# Tuning a nanobody against an archaeal FeoA-like protein

The target is a ferrous iron transporter FeoA-like domain-containing protein from a Thermoprotei archaeon, and the sequence used here may be one domain of it. Its site is a largely hydrophobic helical stretch, bordered by loop and strand residues. The binder is a nanobody of 121 residues.

Target sequence: MPSLSVNNKVFRITEVRGGLSLLQKLIPFGIYPGAKIKVLSIGRKGVLIEVNNSIVFLDNKIFSKIYYRG

Starting nanobody: QVQLVESGGGLVQAGGSLRLSCAASGYTVSSYHMGWFRQAPGKEREGVAAMISATGLTLYADSVKGRFTISRDKGKNTVYLQMDSLKPEDTATYYCAAVPPGRYSPGWTQWGQGTQVTVSS

Computed backbone of the complex, before any changes:
Amino acid sequence: MPSLSVNNKVFRITEVRGGLSLLQKLIPFGIYPGAKIKVLSIGRKGVLIEVNNSIVFLDNKIFSKIYYRG
Amino acid sequence: QVQLVESGGGLVQAGGSLRLSCAASGYTVSSYHMGWFRQAPGKEREGVAAMISATGLTLYADSVKGRFTISRDKGKNTVYLQMDSLKPEDTATYYCAAVPPGRYSPGWTQWGQGTQVTVSS
Repeated sequence: MPSLSVNNKVFRITEVRGGLSLLQKLIPFGIYPGAKIKVLSIGRKGVLIEVNNSIVFLDNKIFSKIYYRG
Repeated sequence: QVQLVESGGGLVQAGGSLRLSCAASGYTVSSYHMGWFRQAPGKEREGVAAMISATGLTLYADSVKGRFTISRDKGKNTVYLQMDSLKPEDTATYYCAAVPPGRYSPGWTQWGQGTQVTVSS
């Protein structure tokens, strides 16, 4: 399947701030330190990402606590 | 049938220690994200510790860092929560929970029935 976006880079989560109170909700979606994500779309209210072959929407408050690098 | 059974709770003086056990049947504990949660009366259930299935990475609530340790024993198919320097604020029902990696899950899918921990001052 050809890519529809040249900016569809894979990143690795290095840290999630907000502690386990946030992480307990994110772990079931595959979001935790060491997980790989693709940033699919950046909008006014949040970000669509791909993780674990799923598309997840994260509002800006939550996404701002996720640190990653390529 | 997948089941999680907690044990090891009880009454302990402040400053004391307990070790909780979570025995799993129907799956291998190292193949799931494992977590310990607690709920005190009138409060929301909160995560205390978690272990990521593939890497074994451990994660802790700030209120328990340095005092609690999550671990697993693959041979006994059991996850533990070692609780040291216990405080009255740690009084709660403690639950073991699991969720498989790589699934579309709206939350933690497997839960034990809980074990009571009461810390007296």

All structures and binding effects described here are computed predictions, not measurements. Residues are numbered sequentially along each chain, without an antibody numbering scheme.

In the starting model, the nanobody's His33 in CDR1 and Ile52 in CDR2 both rest against target Ile27 and Tyr32. Also in CDR2, Leu57 meets target Pro33 and Leu59 meets target Leu23. From CDR3, Val99 touches target Pro28, Tyr104 touches target Ser54, and Trp108 lies on target Ile27 and Pro28 while hydrogen bonding to the backbone of Gln24. Framework residues Phe37 and Gly47 engage that same glutamine.

Each step makes one or two substitutions in the baseline, meaning the best design so far, and is judged against it.

## CDR3 and CDR2 along the target helix

Step 1 introduces V99F/R103K in CDR3. This variant of the baseline is predicted to be a much weaker binder. Phe99 contacts target Pro28 as valine does, Lys103 only grazes that proline as arginine does, and binder Tyr104 gains a contact with target Val56. These contacts do not explain the loss. An aromatic ring may be too bulky for the valine's place, but the pair does not separate the two effects.

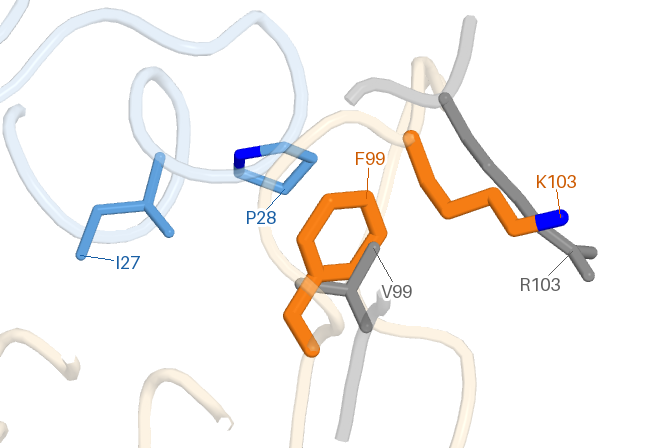
V99F/R103K beside target Ile27 and Pro28, with old side chains in gray, new ones in orange and target residues in blue. In every panel, a dashed line is a polar contact in that particular model; the text follows the consensus of the predictions, so the two can differ.

Step 2 pairs a CDR2 and a CDR3 substitution, I52F/P106L. The screen predicts that they greatly weaken binding. In the baseline, Ile52 sits against target Ile27 and Tyr32, while Pro106 brushes target Phe29. The variant has no reliable bound arrangement, so its contacts are unknown. Phenylalanine might crowd the space that isoleucine fills, and removing a proline might loosen CDR3.

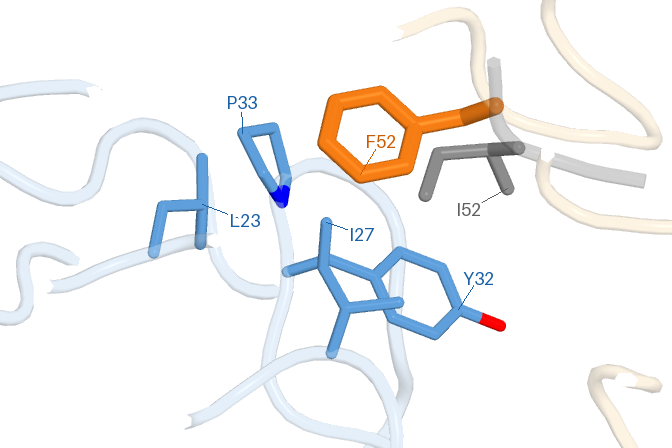
I52F with target Leu23, Ile27, Tyr32 and Pro33.

Step 3 sets L57I/L59F, both in CDR2, against the baseline, and its modelled binding is about the same. Phe59 keeps the leucine's contact with target Leu23 and also reaches Pro33. Meanwhile position 57, which touches target Pro33 as leucine, has no stable partner as isoleucine. The proline passes from one binder residue to another, so a gain and a loss may cancel. Neither substitution is kept.

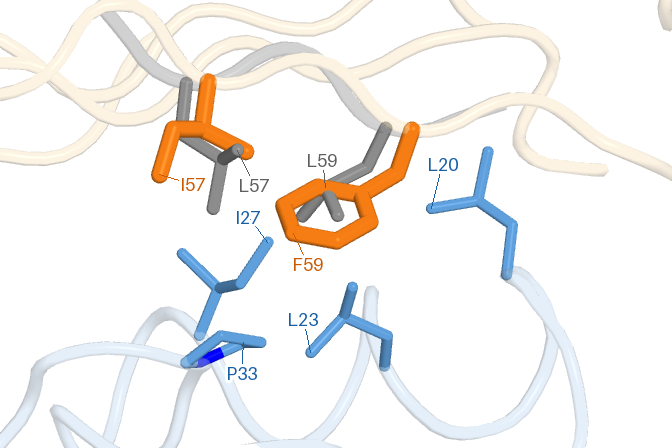
L57I/L59F with target Leu20, Leu23, Ile27 and Pro33.

## Around target Ile27 and Pro28

Step 4, V99W/Y104F, yields a far weaker predicted binder. The original CDR3 residues contact target Pro28 and Ser54 respectively, but the variant cannot be placed on the target with confidence. Tryptophan is much larger than valine, which makes crowding a reasonable guess, although losing the tyrosine hydroxyl could also matter.

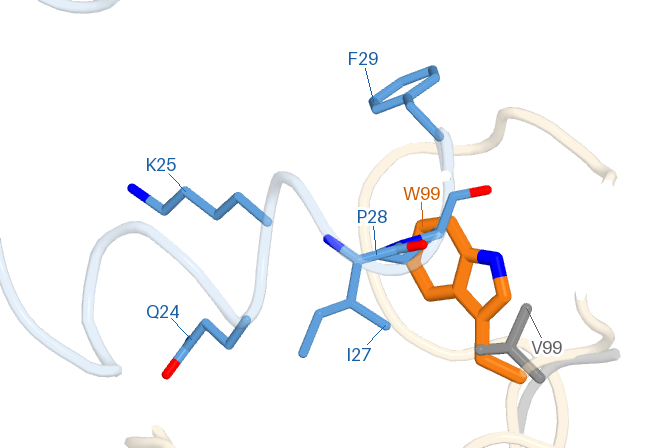
V99W, with the variant laid onto the earlier design's pose, near target Gln24, Lys25, Ile27, Pro28 and Phe29.

Step 5 tries L57F/V99W, which is computed to weaken binding sharply. Aromatic rings replace the aliphatic side chains that meet target Pro33 and Pro28, and no dependable complex emerges. Tryptophan at 99 is common to this step and the previous one, making it a suspect, though neither tests it alone.

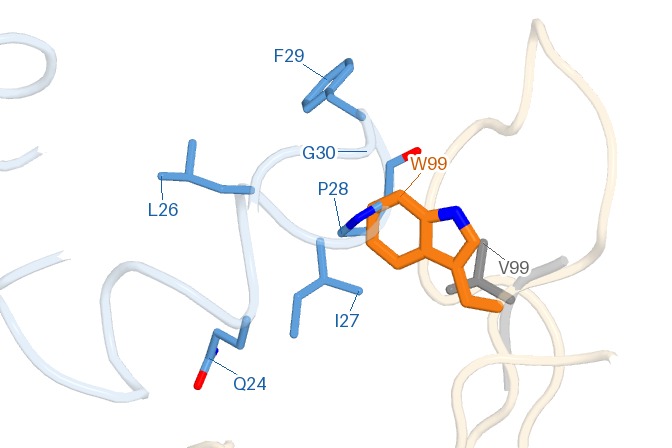
V99W, superimposed on the earlier design's pose, among target Gln24, Leu26, Ile27, Pro28, Phe29 and Gly30.

Step 6 compares H33Y/V99L with the baseline, and its predicted binding is far inferior. The baseline uses His33 against target Ile27 and Tyr32, and Val99 against Pro28 next door. The variant's placement is too uncertain to read. Both substitutions add only modest bulk, so this region may have little room to spare, or may depend on the particular shapes of histidine and valine.

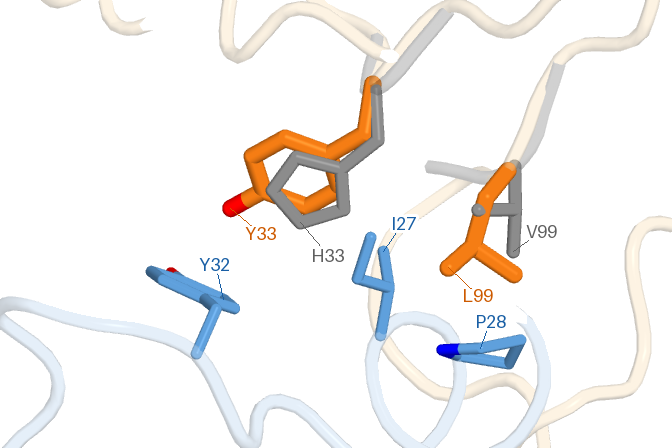
H33Y/V99L, laid onto the earlier design's pose, with target Ile27, Pro28 and Tyr32.

## CDR3 between the helix and the strands

Step 7 makes the single CDR3 substitution G107S. The variant is expected to bind about as well as the baseline. Serine, like glycine, makes only glancing contact with target Pro28. A small polar side chain appears to be tolerated here without adding anything, and the baseline keeps glycine.

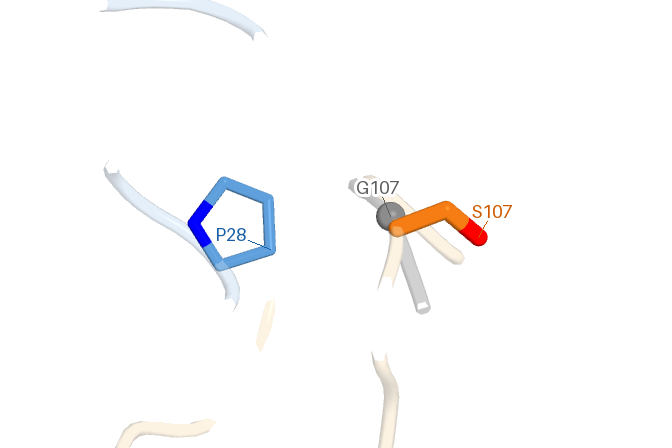
G107S beside target Pro28.

Step 8 changes two CDR3 aromatics with Y104F/W108F, and the screen predicts weaker binding. Position 104 shifts from target Ser54 to Phe29. Phe108 leans on target Gln24, but loses the tryptophan's hydrogen bond to that residue's backbone and its contacts with Ile27 and Pro28. An indole offers both a broad surface and an NH donor, whereas a phenyl ring is smaller and has no such donor. That is a plausible cause, although the change at 104 may contribute.

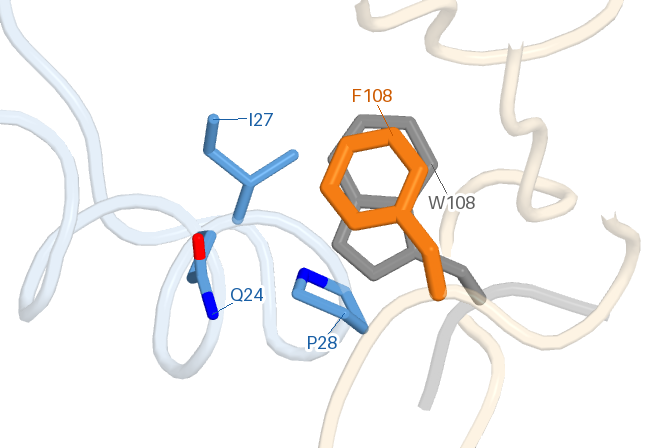
W108F with target Gln24, Ile27 and Pro28.

Step 9 tests Y104N/W108L at the same positions, and computed binding falls far below the baseline's. The rings that meet target Ser54 and the helix are both gone, and no trustworthy bound model remains. Asparagine and leucine probably cover too little surface, and the leucine side chain cannot hydrogen bond to target Gln24. The starting nanobody is still the baseline.

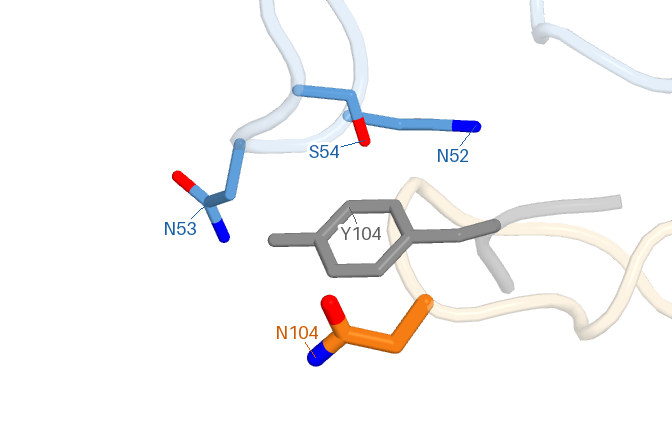
Y104N, overlaid on the earlier design's pose, near target Asn52, Asn53 and Ser54.

## The contacts at target Pro28, Tyr32 and Pro33

Step 10 combines L59F/S105Q, giving a stronger predicted binder. In CDR2, Phe59 spans target Leu23 and Pro33, while binder Leu57 loses its contact with Pro33. In CDR3, Ser105 only skims target Pro28 and Phe29, whereas Gln105 settles against Pro28 and forms a backbone-to-backbone hydrogen bond with it.

Because that bond uses main-chain atoms, glutamine may help by changing how the loop sits. The neutral result of step 3, which includes L59F, also points toward position 105, but neither substitution is isolated. Both enter the new baseline.

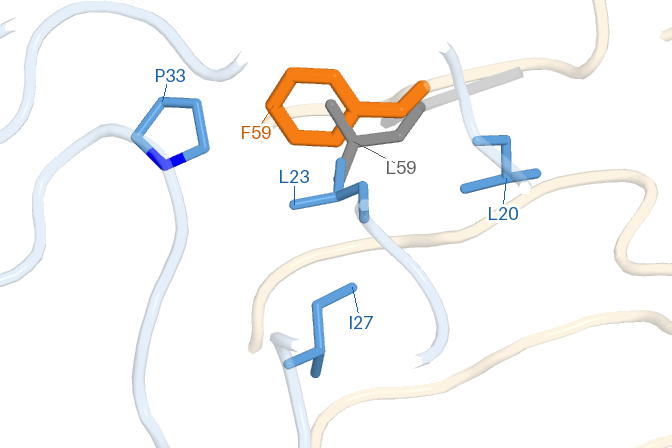
L59F with target Leu20, Leu23, Ile27 and Pro33.

Step 11 adds V99F/P101I in CDR3, which is predicted to weaken binding severely. Phe99 still touches target Pro28, and position 101 has no consistent target contact before or after. Elsewhere in the binder, Tyr104 picks up target Ser54 and Pro106 picks up target Phe29, but Gln105 no longer rests against Pro28. This suggests a loop rearranged by the added bulk, the lost proline or both. New contacts need not mean a better fit.

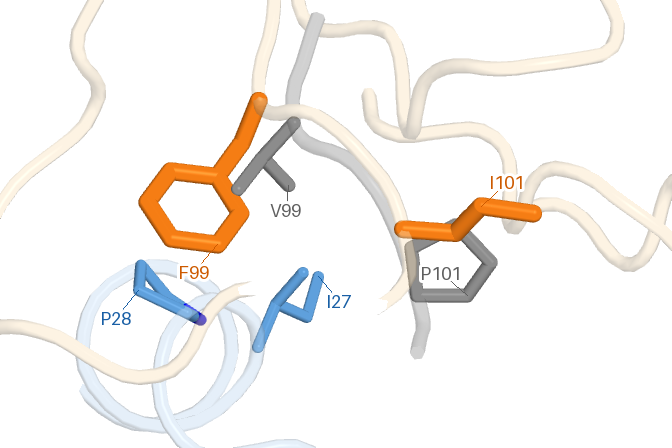
V99F/P101I with target Ile27 and Pro28.

Step 12 sets I52V/G107A against the baseline, and predicted binding is essentially indistinguishable. Val52, one carbon smaller than isoleucine, keeps target Tyr32 but no longer reaches Ile27. Ala107 remains at the fringe of target Pro28, and binder Tyr104 gains target Val56. A smaller branched residue at 52 seems acceptable in this pairing, but neither substitution is carried forward.

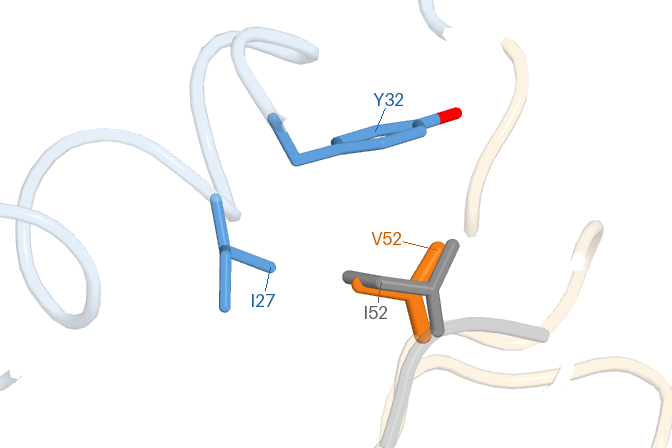
I52V with target Ile27 and Tyr32.

Step 13, I52K/V99L, produces a much weaker binder in the prediction. The baseline residues cover target Ile27, Tyr32 and Pro28, while the variant finds no convincing position. Lysine would bring a charge to a largely nonpolar patch, where shedding its water is costly. Leucine at 99 also features in the loss at step 6, so either substitution could be responsible.

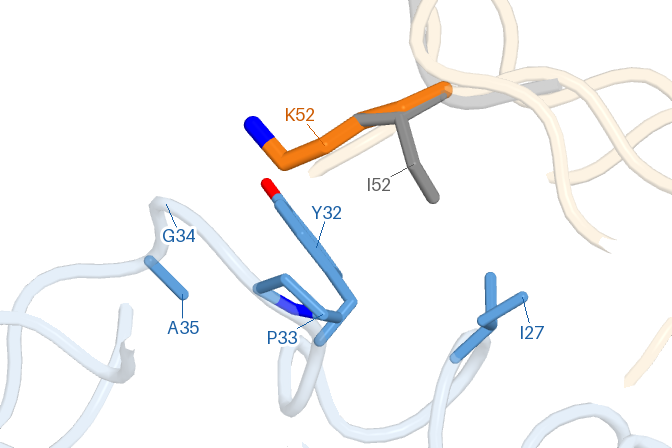
I52K, laid onto the earlier design's pose, near target Ile27, Tyr32, Pro33, Gly34 and Ala35.

## The CDR3 backbone and its neighbours on the target

Step 14 introduces G107P alone, and the screen predicts a large loss of binding. Proline has as little contact with target Pro28 as glycine does. However, binder Gln105 loses its backbone hydrogen bond to Pro28, while binder Gly102 gains a backbone hydrogen bond to target Asn52. Proline restricts backbone angles and lacks an amide hydrogen, so it probably reshapes the loop. A residue can thus matter even when it hardly meets the target.

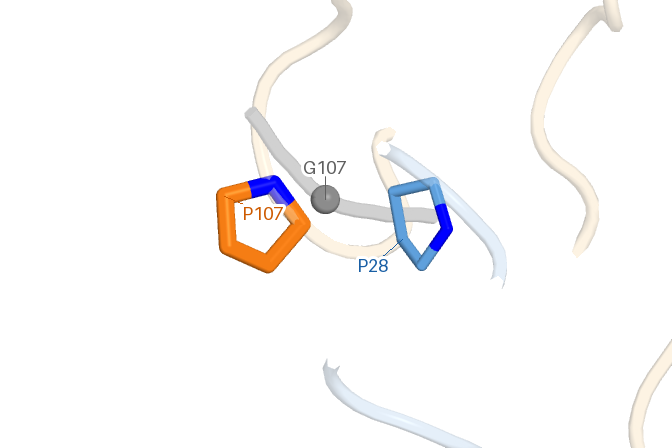
G107P beside target Pro28.

Step 15 compares G107Y with the baseline, and its modelled binding is superior. Despite its size, Tyr107 only grazes target Pro28, as glycine does. Binder Tyr104 gains target Val56, but that contact also appears in steps 1 and 12 without an improvement, so the contacts leave the gain largely unexplained. Tyr107 joins Phe59 and Gln105 in the baseline.

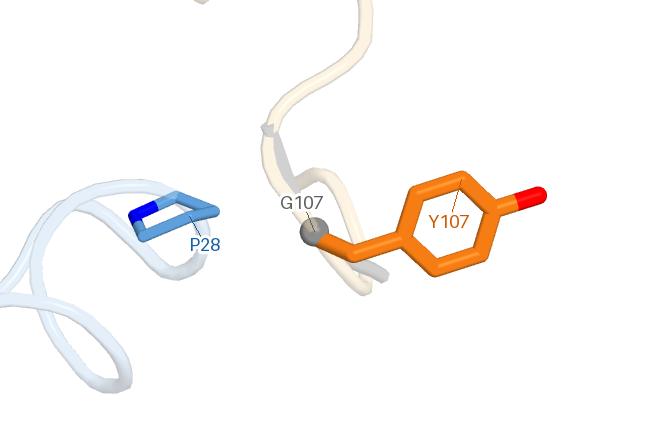
G107Y beside target Pro28.

Step 16 applies Q105N/Y107S, and the variant is predicted to be a stronger binder. Asn105 retains the glutamine's packing and main-chain hydrogen bond with target Pro28, and adds a side-chain hydrogen bond to the proline's backbone. Being one methylene shorter, asparagine seems to hold its amide at a better distance from that carbonyl.

Ser107 stays as peripheral to target Pro28 as tyrosine. Since serine is neutral in step 7, the new bond is the likelier explanation, though the two substitutions are judged only together here. Both are carried forward.

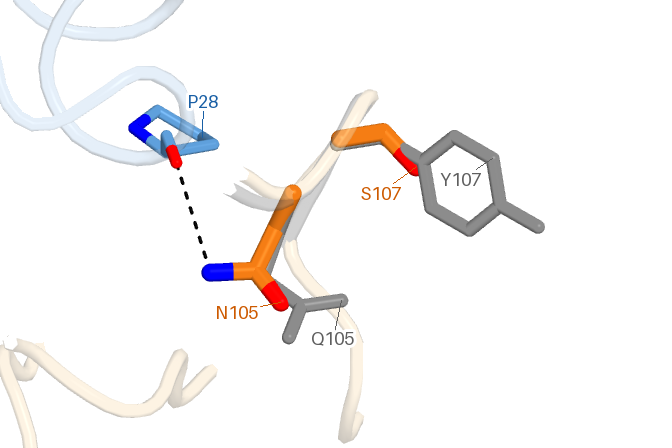
Q105N/Y107S beside target Pro28.

Step 17 makes W108V, which is computed to weaken binding drastically. Valine cannot supply the indole's hydrogen bond to target Gln24 and is probably too short to cover Ile27 and Pro28. No credible complex is obtained. This single substitution isolates what steps 8 and 9 suggest, that the modelled interface depends on Trp108.

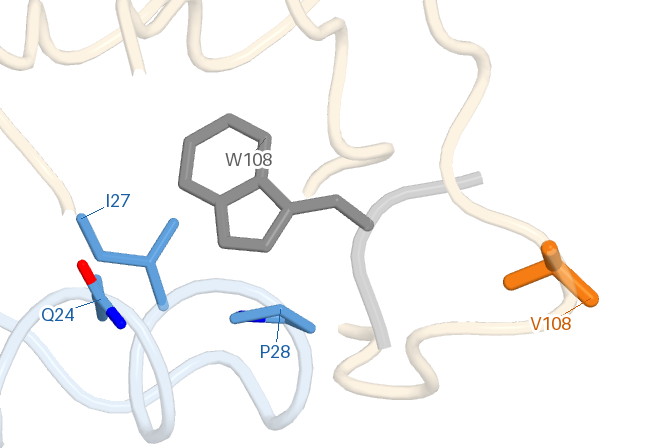
W108V, superimposed on the earlier design's pose, with target Gln24, Ile27 and Pro28.

Step 18 sets G102M/S107P against the baseline, and its predicted binding is far inferior. Before and after, these CDR3 positions only brush target Asn52 and Pro28 respectively. The losses lie between them: binder Tyr104 leaves target Phe29 and Val56, and Asn105 loses its main-chain bond to target Pro28. That broken bond echoes step 14 and implicates proline, although replacing the flexible Gly102 may also strain the loop. The baseline stands.

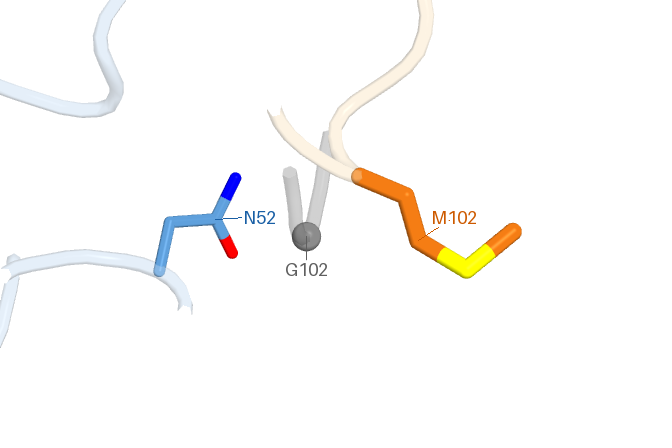
G102M beside target Asn52.

## The interface as a whole

The best design comes from step 16 and carries L59F/S105N/G107S relative to the start. It is predicted to bind far better than the starting nanobody, and its interface is modelled with confidence.

Final nanobody: QVQLVESGGGLVQAGGSLRLSCAASGYTVSSYHMGWFRQAPGKEREGVAAMISATGLTFYADSVKGRFTISRDKGKNTVYLQMDSLKPEDTATYYCAAVPPGRYNPSWTQWGQGTQVTVSS

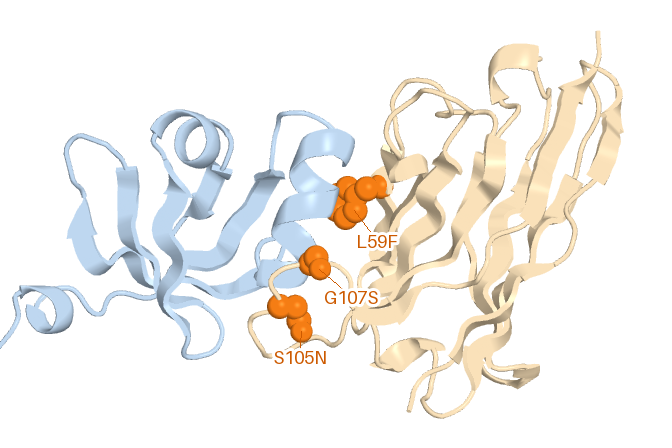
The whole final complex, with the target in pale blue, the binder in pale orange and the side chains that differ from the start as orange spheres.

The predictions favor a binder that fits closely around target Ile27 and Pro28 and hydrogen bonds to the nearby backbone. Trp108 does both, with its broad ring and its bond to target Gln24, while Asn105 engages target Pro28 through main chain and short amide side chain. His33 and a branched hydrophobic residue at 52 cover the patch at target Ile27 and Tyr32, and compact Val99 meets Pro28. Aromatics serve at the edges, with Phe59 on target Leu23 and Pro33 and Tyr104 on target Phe29 and Val56. Framework Phe37 and Gly47, never varied, continue to hold target Gln24.

Binder position 107 accepts glycine, alanine, serine or tyrosine, but the predictions disfavor proline there, as they do a smaller residue at 108. They also argue against enlarging Val99 or His33 and against phenylalanine or lysine at 52, although those warnings rest on paired substitutions.